Designing a minibinder against Beggiatoa Hfq

The target was Hfq, an RNA chaperone from Beggiatoa, and the binder was a helical protein of 84 residues. The effects described here were all judged at the interface of computer-predicted structures, and none was measured.

Target sequence: MQLQDGLLKALCDGKVMVSIYLTNGIRLSGRINTYDRYCIVLENDTHTASQVVYKHAISTISPQHATPHATPPQHAVDDKPPHHS

Starting binder: PSKIERLYEKLKRLVEKYPGFEEGSDERAGRFFRELRAIIKEFIDEVSIEDLREVAYMLFPDDPEAAEFYFVTFGTRLLFLRAQ

Predicted complex (target, then binder):
């Protein structure tokens, strides 16, 4: 199973809005329409424009619809299952 | 400490240092990604995408949306670092 292939595939198939952060500091937004070995085609929200983004120029891709202000919990998760007395 | 524990501690500190980096200035986001690159590069020969998923869920065990956000962020950083 190829998790690295699965990352781009999951983003593309899920039509996930993403931010693509380029190595030069530019931030792009859109959905991954398709991709190949060298490129990603990023499409705007209304499907009216697209741009080719070369993978060599990409630093990171982050989803936009996650909870962006989340921080790790400061203490252990309380695991209190129901019980019967 | 195990590879996972070392990676977890470094990524936890990074996430705590830059909460909401994706909504901040380009300079703040740039600092986050520079530090992320350094951490991933330190582990480049021993880290897998699966390891990063495990760590993301260790960071956010009760918030799968946050866990997935950071998993994709860390995982794509590794993916594109290795492609270069």
């Amino acid at each position: 199973m190829q998790l690295q292939d699965g990352l781009l595939k999951a983003l593309c198939d899920g039509k996930v809005m993403v931010s693509i952060y380029l190595t030069n500091g530019i931030r792009l937004s859109g959905r991954i329409n398709t991709y190949d070995r060298y490129c990603i085609v990023l499409e705007n929200d209304t499907h009216t424009a697209s741009q080719v983004v070369y993978k060599h120029a990409i630093s990171t891709i982050s989803p936009q619809h996650a909870t962006p202000h989340a921080t790790p919990p400061q203490h252990a998760v309380d695991d209190k299952p129901p019980h019967h007395s | 400490p195990s590879k996972i524990e070392r990676l977890y501690e470094k990524l936890k500190r990074l996430v705590e240092k830059y909460p909401g980096f994706e909504e901040g200035s380009d300079e703040r986001a740039g600092r986050f990604f520079r530090e992320l690159r350094a951490i991933i590069k330190e582990f480049i020969d021993e880290v897998s995408i699966e390891d990063l998923r495990e760590v993301a869920y260790m960071l956010f065990p009760d918030d799968p949306e946050a866990a997935e956000f950071y998993f994709v962020t860390f995982g794509t950083r590794l993916l594109f670092l290795r492609a270069q």

The site combined a hydrophobic helical patch on Hfq (L7, L8, L11), a strand running from S59 to P63, and nearby Y21 and R27. In the starting design, the first running best, binder helix 4 lay against the patch and the strand. Helix 2 and the loop before it reached target Y21 and R27, while other binder residues touched the target's proline-rich tail.

The V55I+L79E variant was predicted to lose affinity for the target. Binder position 55, in helix 3, made no steady contact with either side chain. In helix 4, L79 had packed against target L8, whereas the glutamate lay against L7, and helix 3 lost touch with target L3. Putting a charge beside leucines may have been costly in this setting, though the two edits were not separated.

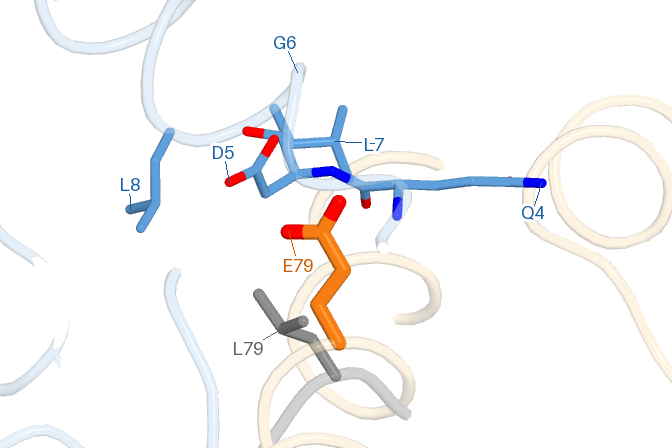
L79E beside target G6, L7 and L8, with the old side chain in gray, the new one in orange and target residues in blue. Each close-up shows one of several predicted models, with close polar atoms joined by dashes; a bond that most other predictions lack is treated as absent in the text.

As a variant of the running best, F80L was a much weaker binder in the prediction. Binder F80, in helix 4, had packed against target I40, K55, I58 and I61, and with leucine no reliable pose emerged. The starting arrangement seems to have depended on the ring's reach across those residues.

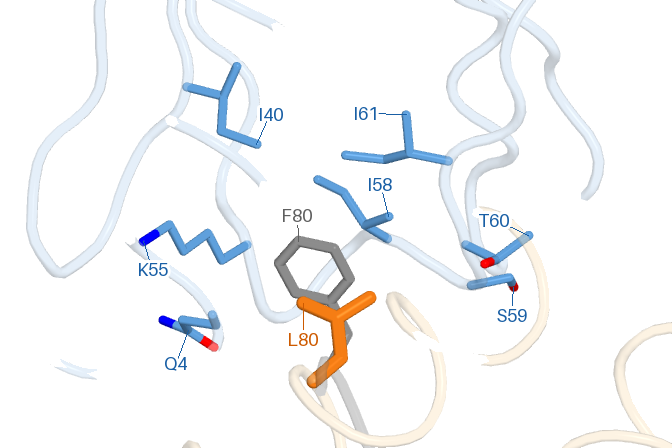
F80L with target I40, K55, I58 and I61.

What E22L+G24Q did, basically, was reduce predicted binding. Binder loop residue E22 had touched target P68 and made a backbone hydrogen bond to R27. Leucine packed against target Y21 and T67 instead, and the bond was gone. Position 24 had no steady contact either way, but replacing a flexible glycine could also have disturbed the loop.

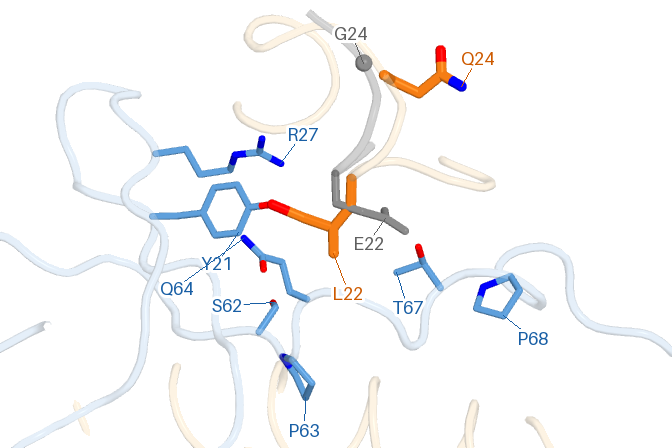
E22L+G24Q near target Y21, R27, T67 and P68.

The V72I variant was expected to keep about the affinity of the running best. Both side chains packed from helix 4 against target L11 and P63, so the extra methylene apparently fitted without adding much. Valine stayed.

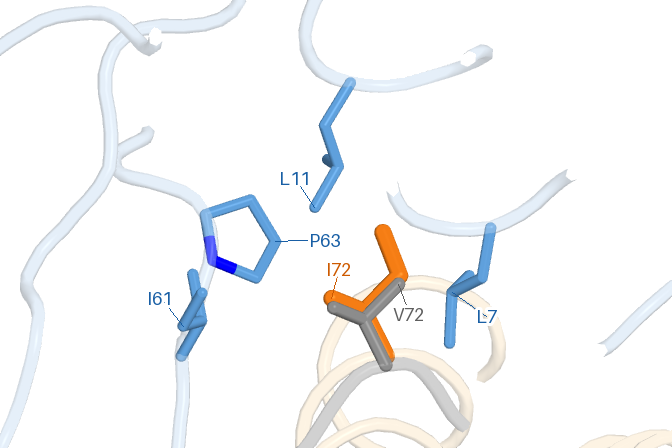
V72I with target L11 and P63.

Relative to the running best, E50I+V72L was modelled as a far weaker binder. Binder E50, in helix 3, had rested against target L3, and V72 against L11 and P63. The variant could not be placed with confidence. Leucine branches differently from valine and isoleucine and may have fitted poorly, but E50I could equally have been responsible.

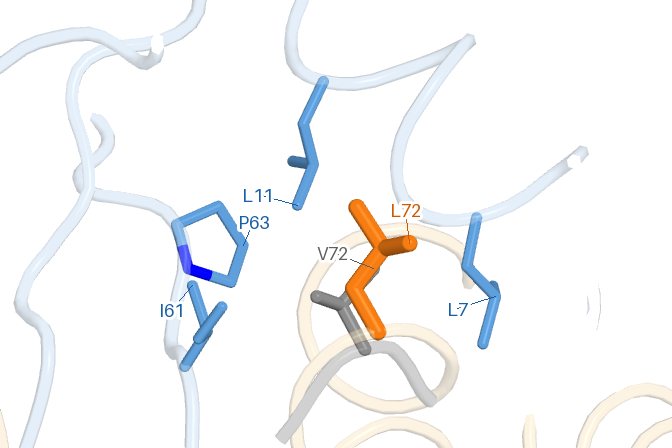
V72L with target L7, L11, I61 and P63.

What E23P did was lower the computed affinity. Binder E23 had only grazed target H69, so that contact hardly explains why the pose became uncertain. Proline restricts the backbone and may have distorted the loop facing target R27.

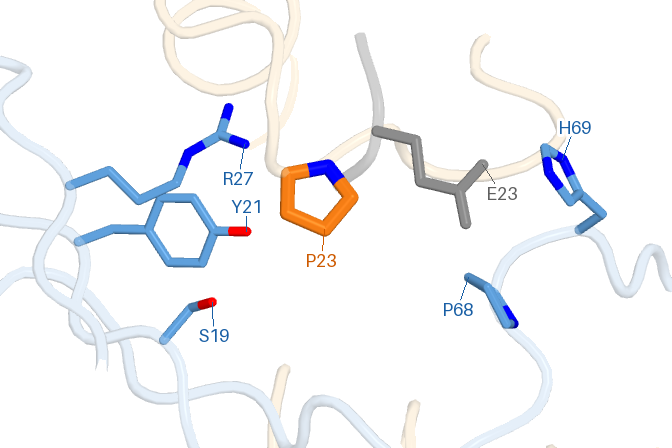
E23P, laid onto the earlier design's pose, near target Y21, R27 and H69.

The T73P variant was predicted to lose affinity. Binder T73 had packed on target T60 and hydrogen-bonded to S62, and the variant had no dependable pose. Proline removes both the hydroxyl and the backbone NH, and probably strained helix 4 where it met the strand.

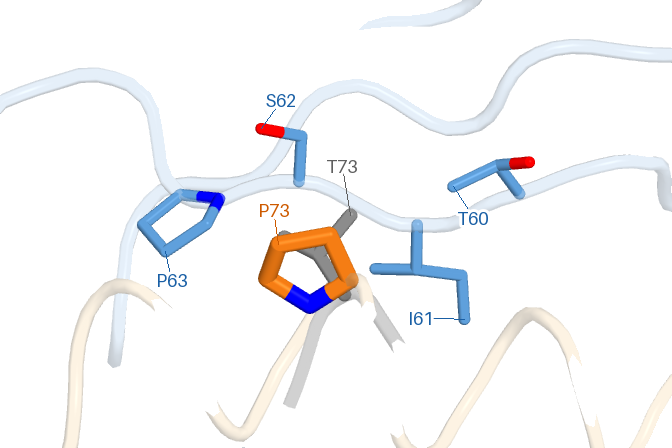
T73P beside target T60, I61 and S62.

As a variant of the running best, S25V+F80Q was a far weaker binder in the model, which gave no convincing complex. Binder loop residue S25 had made no steady contact, while F80 had occupied the largely hydrophobic site around target I40, I58 and I61. Polar glutamine there is the likelier culprit, although it was not tested alone.

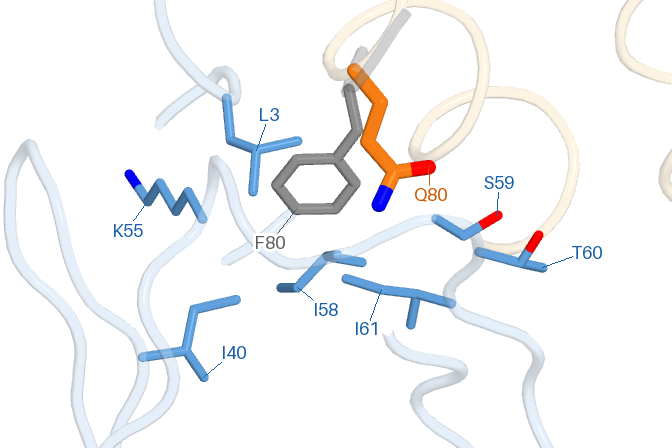
F80Q with target I40, K55, I58 and I61.

The effect of V72E+T76M was to reduce predicted binding, leaving the pose unresolved. Glutamate put a charge where binder V72 had met target L11 and P63. Methionine removed the hydroxyl of binder T76, a residue that had packed on target I61 and hydrogen-bonded to its backbone. Either change could have unseated helix 4.

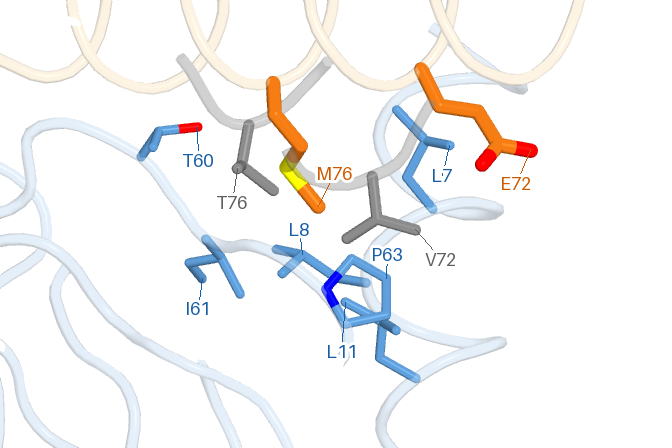
V72E+T76M with target L11, T60, I61 and P63.

The F33A variant was predicted to gain affinity, and it became the running best. Binder F33, in helix 2, had packed against target Y21 and T60, whereas alanine only brushed S59. Binder F21 now packed on target Y21, and the loop gained hydrogen bonds from G24 to target R27 and from E22 to target H69. The large ring had perhaps been keeping the loop from settling.

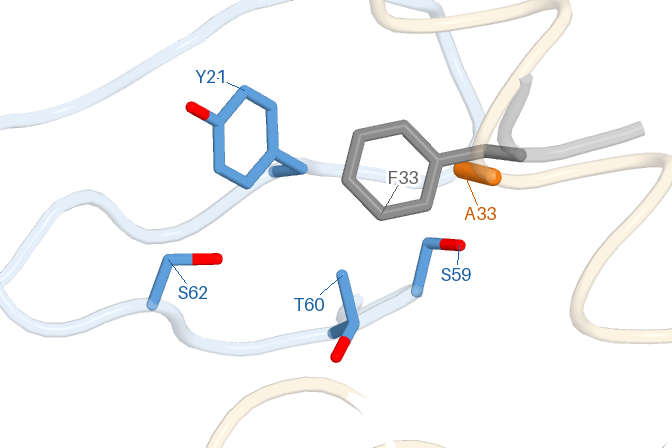
F33A with target Y21, S59 and T60.

As a variant of this running best, L79E was a weaker binder by prediction. Binder L79 had been packing on target L3 and Q4. Glutamate lay against target L7 and hydrogen-bonded to its backbone, which apparently did not repay the lost packing and the cost of stripping water from a carboxylate.

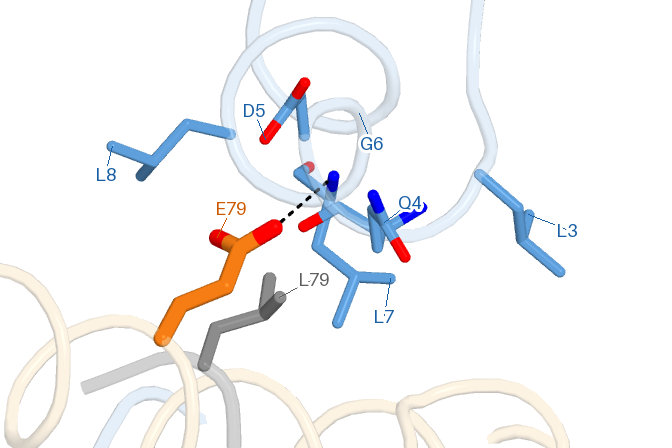
L79E with target L3, Q4 and L7.

What V72I did on the F33A background was leave predicted binding about as it was. Isoleucine again made the same contacts as valine, with target L11 and P63, and it was not carried forward.

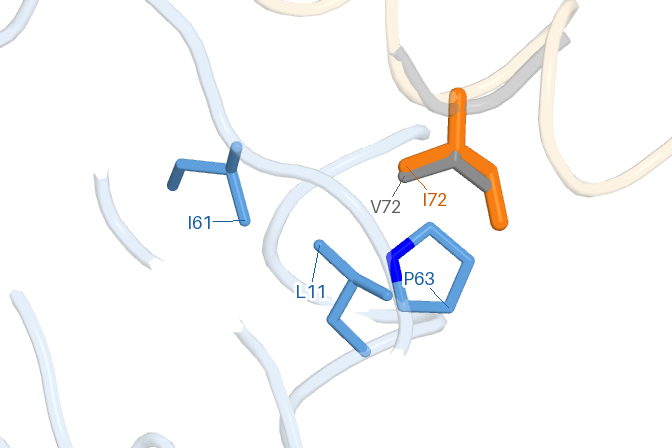
V72I with target L11, I61 and P63.

The R77A variant was predicted to gain a great deal of affinity, and it became the running best. Binder R77, in helix 4, had packed on target S59 and hydrogen-bonded to both its side chain and its backbone. Alanine scarcely reached target S59 and T60, but the pose shifted. Binder A33 now packed on target Y21 and made a backbone hydrogen bond to S59, and binder L36 met target T60, while some contacts with the tail disappeared. For all its hydrogen bonds, the long arginine had probably been holding helix 2 away from the strand.

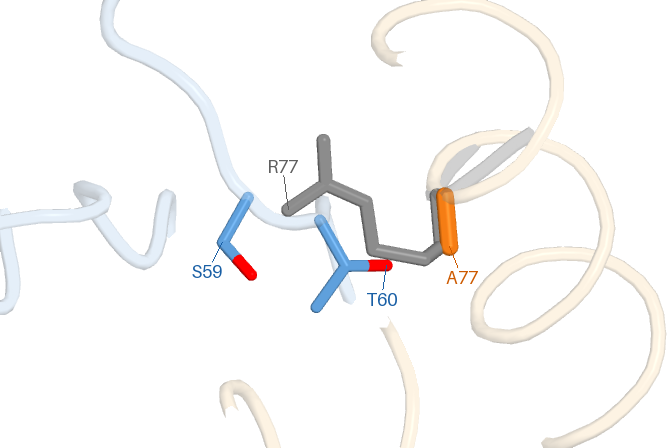
R77A near target S59 and T60, with the old binder laid onto the new pose.

Against that design, L79E+F80L was a stronger binder in the prediction, and it took over as the running best. The pose shifted again. Binder L79 had packed on target Q4 and L8, whereas E79 lay against G6 and L7 and hydrogen-bonded to the backbone of both L7 and L8. Binder L80 kept the phenylalanine's contacts with target K55, I58 and I61 but gave up L8 and I40. Backbone NH groups near the start of a helix are good partners for a carboxylate, and the smaller leucine may have let E79 reach them. Each edit had been unfavorable alone in an earlier design, so the gain presumably depended on their pairing, on the preceding alanine edits, or on both.

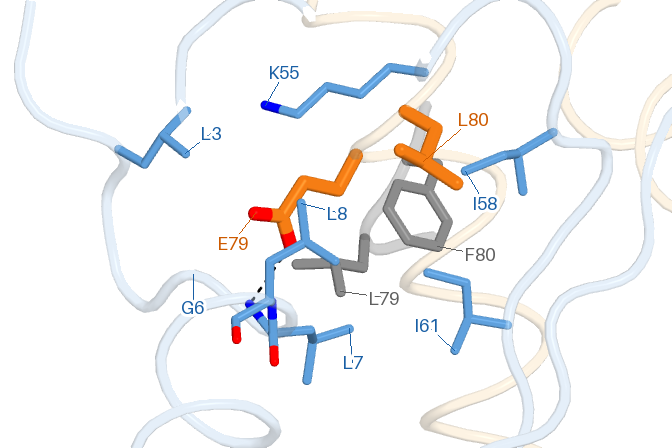
L79E+F80L with target L7, L8, K55, I58 and I61.

What E22G+E79L did was sharply reduce predicted binding. Glycine at binder position 22 kept the backbone hydrogen bond to target R27. Leucine at 79 returned to target Q4 and L8, losing the bonds to the helix backbone, and new packing on target L7 and P72 elsewhere did not compensate. This suggests that E79 now mattered, although glycine may also have loosened the loop.

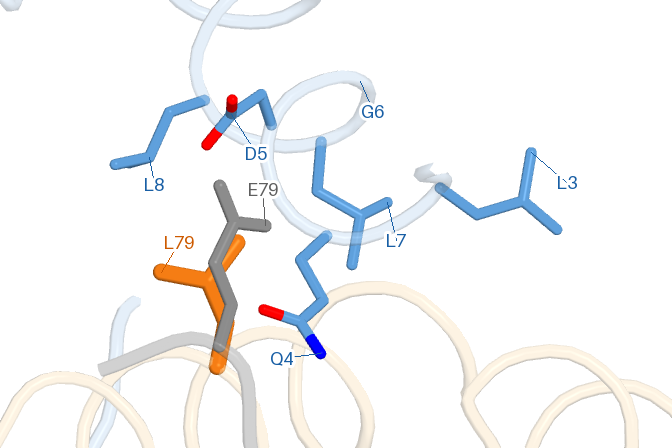
E79L with target Q4, G6, L7 and L8.

The R37T variant was expected to keep roughly the affinity of the running best. Binder R37, in helix 2, had packed on target S59, which threonine hardly reached, while helix 3 picked up contacts with target L3. The arginine's contact seemed dispensable, but the edit was not kept.

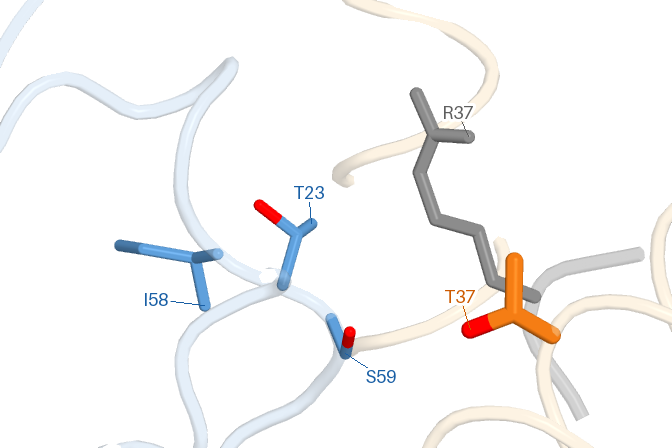
R37T near target T23, I58 and S59.

As a variant of the running best, F69L was about an equally effective binder in the model. Binder F69, in helix 4, had covered target S62 and P63, and leucine retained only P63. The pose shifted and binder T73 gained packing on target T60 and S62, perhaps making up the difference. Phenylalanine stayed.

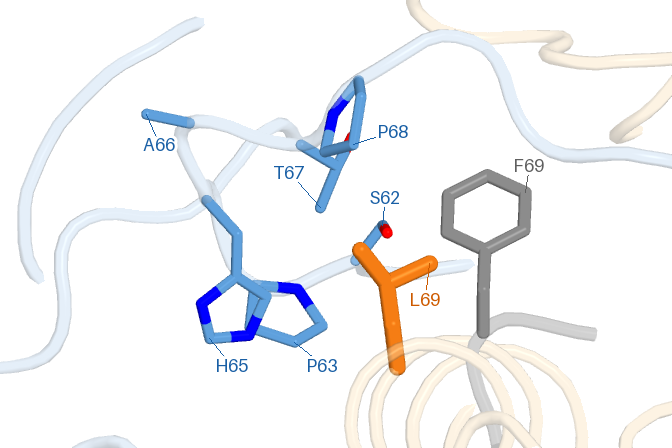
F69L with target S62, P63 and H65.

The best design overall carried F33A+R77A+L79E+F80L. It had a confidently modelled interface and was predicted to bind far better than the start.

Final binder: PSKIERLYEKLKRLVEKYPGFEEGSDERAGRFARELRAIIKEFIDEVSIEDLREVAYMLFPDDPEAAEFYFVTFGTALELLRAQ

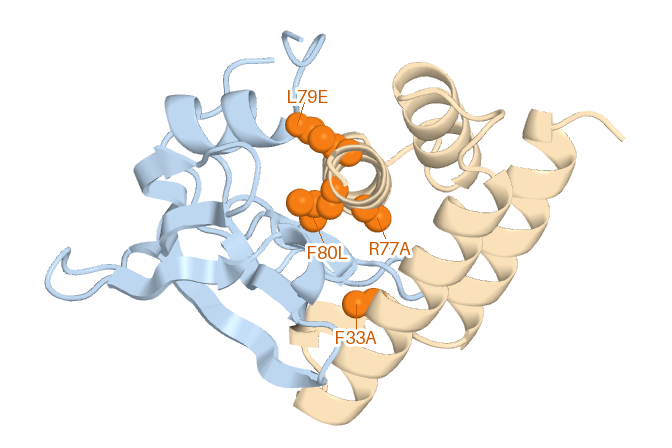
The final complex, with the target in pale blue, the binder in pale orange and the side chains that differ from the start as orange spheres.

For this target, the predictions favored a binder whose helix 4 lies close along the strand and the leucine patch. That meant hydrophobic side chains at binder 71 against target L7, at 72 (valine or isoleucine) against L11 and P63, and at 69 (phenylalanine or leucine) against P63. Threonines at binder 73 and 76 supplied hydrogen bonds to target T60, I61 and S62. Alanines were favored at binder 33 and 77, apparently allowing F21 and helix 2 to close onto target Y21 and T60. The binder loop at 22 to 25 held target R27 through its backbone, supported by a salt bridge from D26.

Binder position 80 was best kept hydrophobic against target I58 and I61. Leucine there, and glutamate at 79 facing the backbone of target L7 and L8, were favored only as a pair in the design with both alanines. The predictions argued against bulk at binder 33 and 77, proline at 23 or 73 and, less certainly, a charge at 72 or a polar side chain at 80.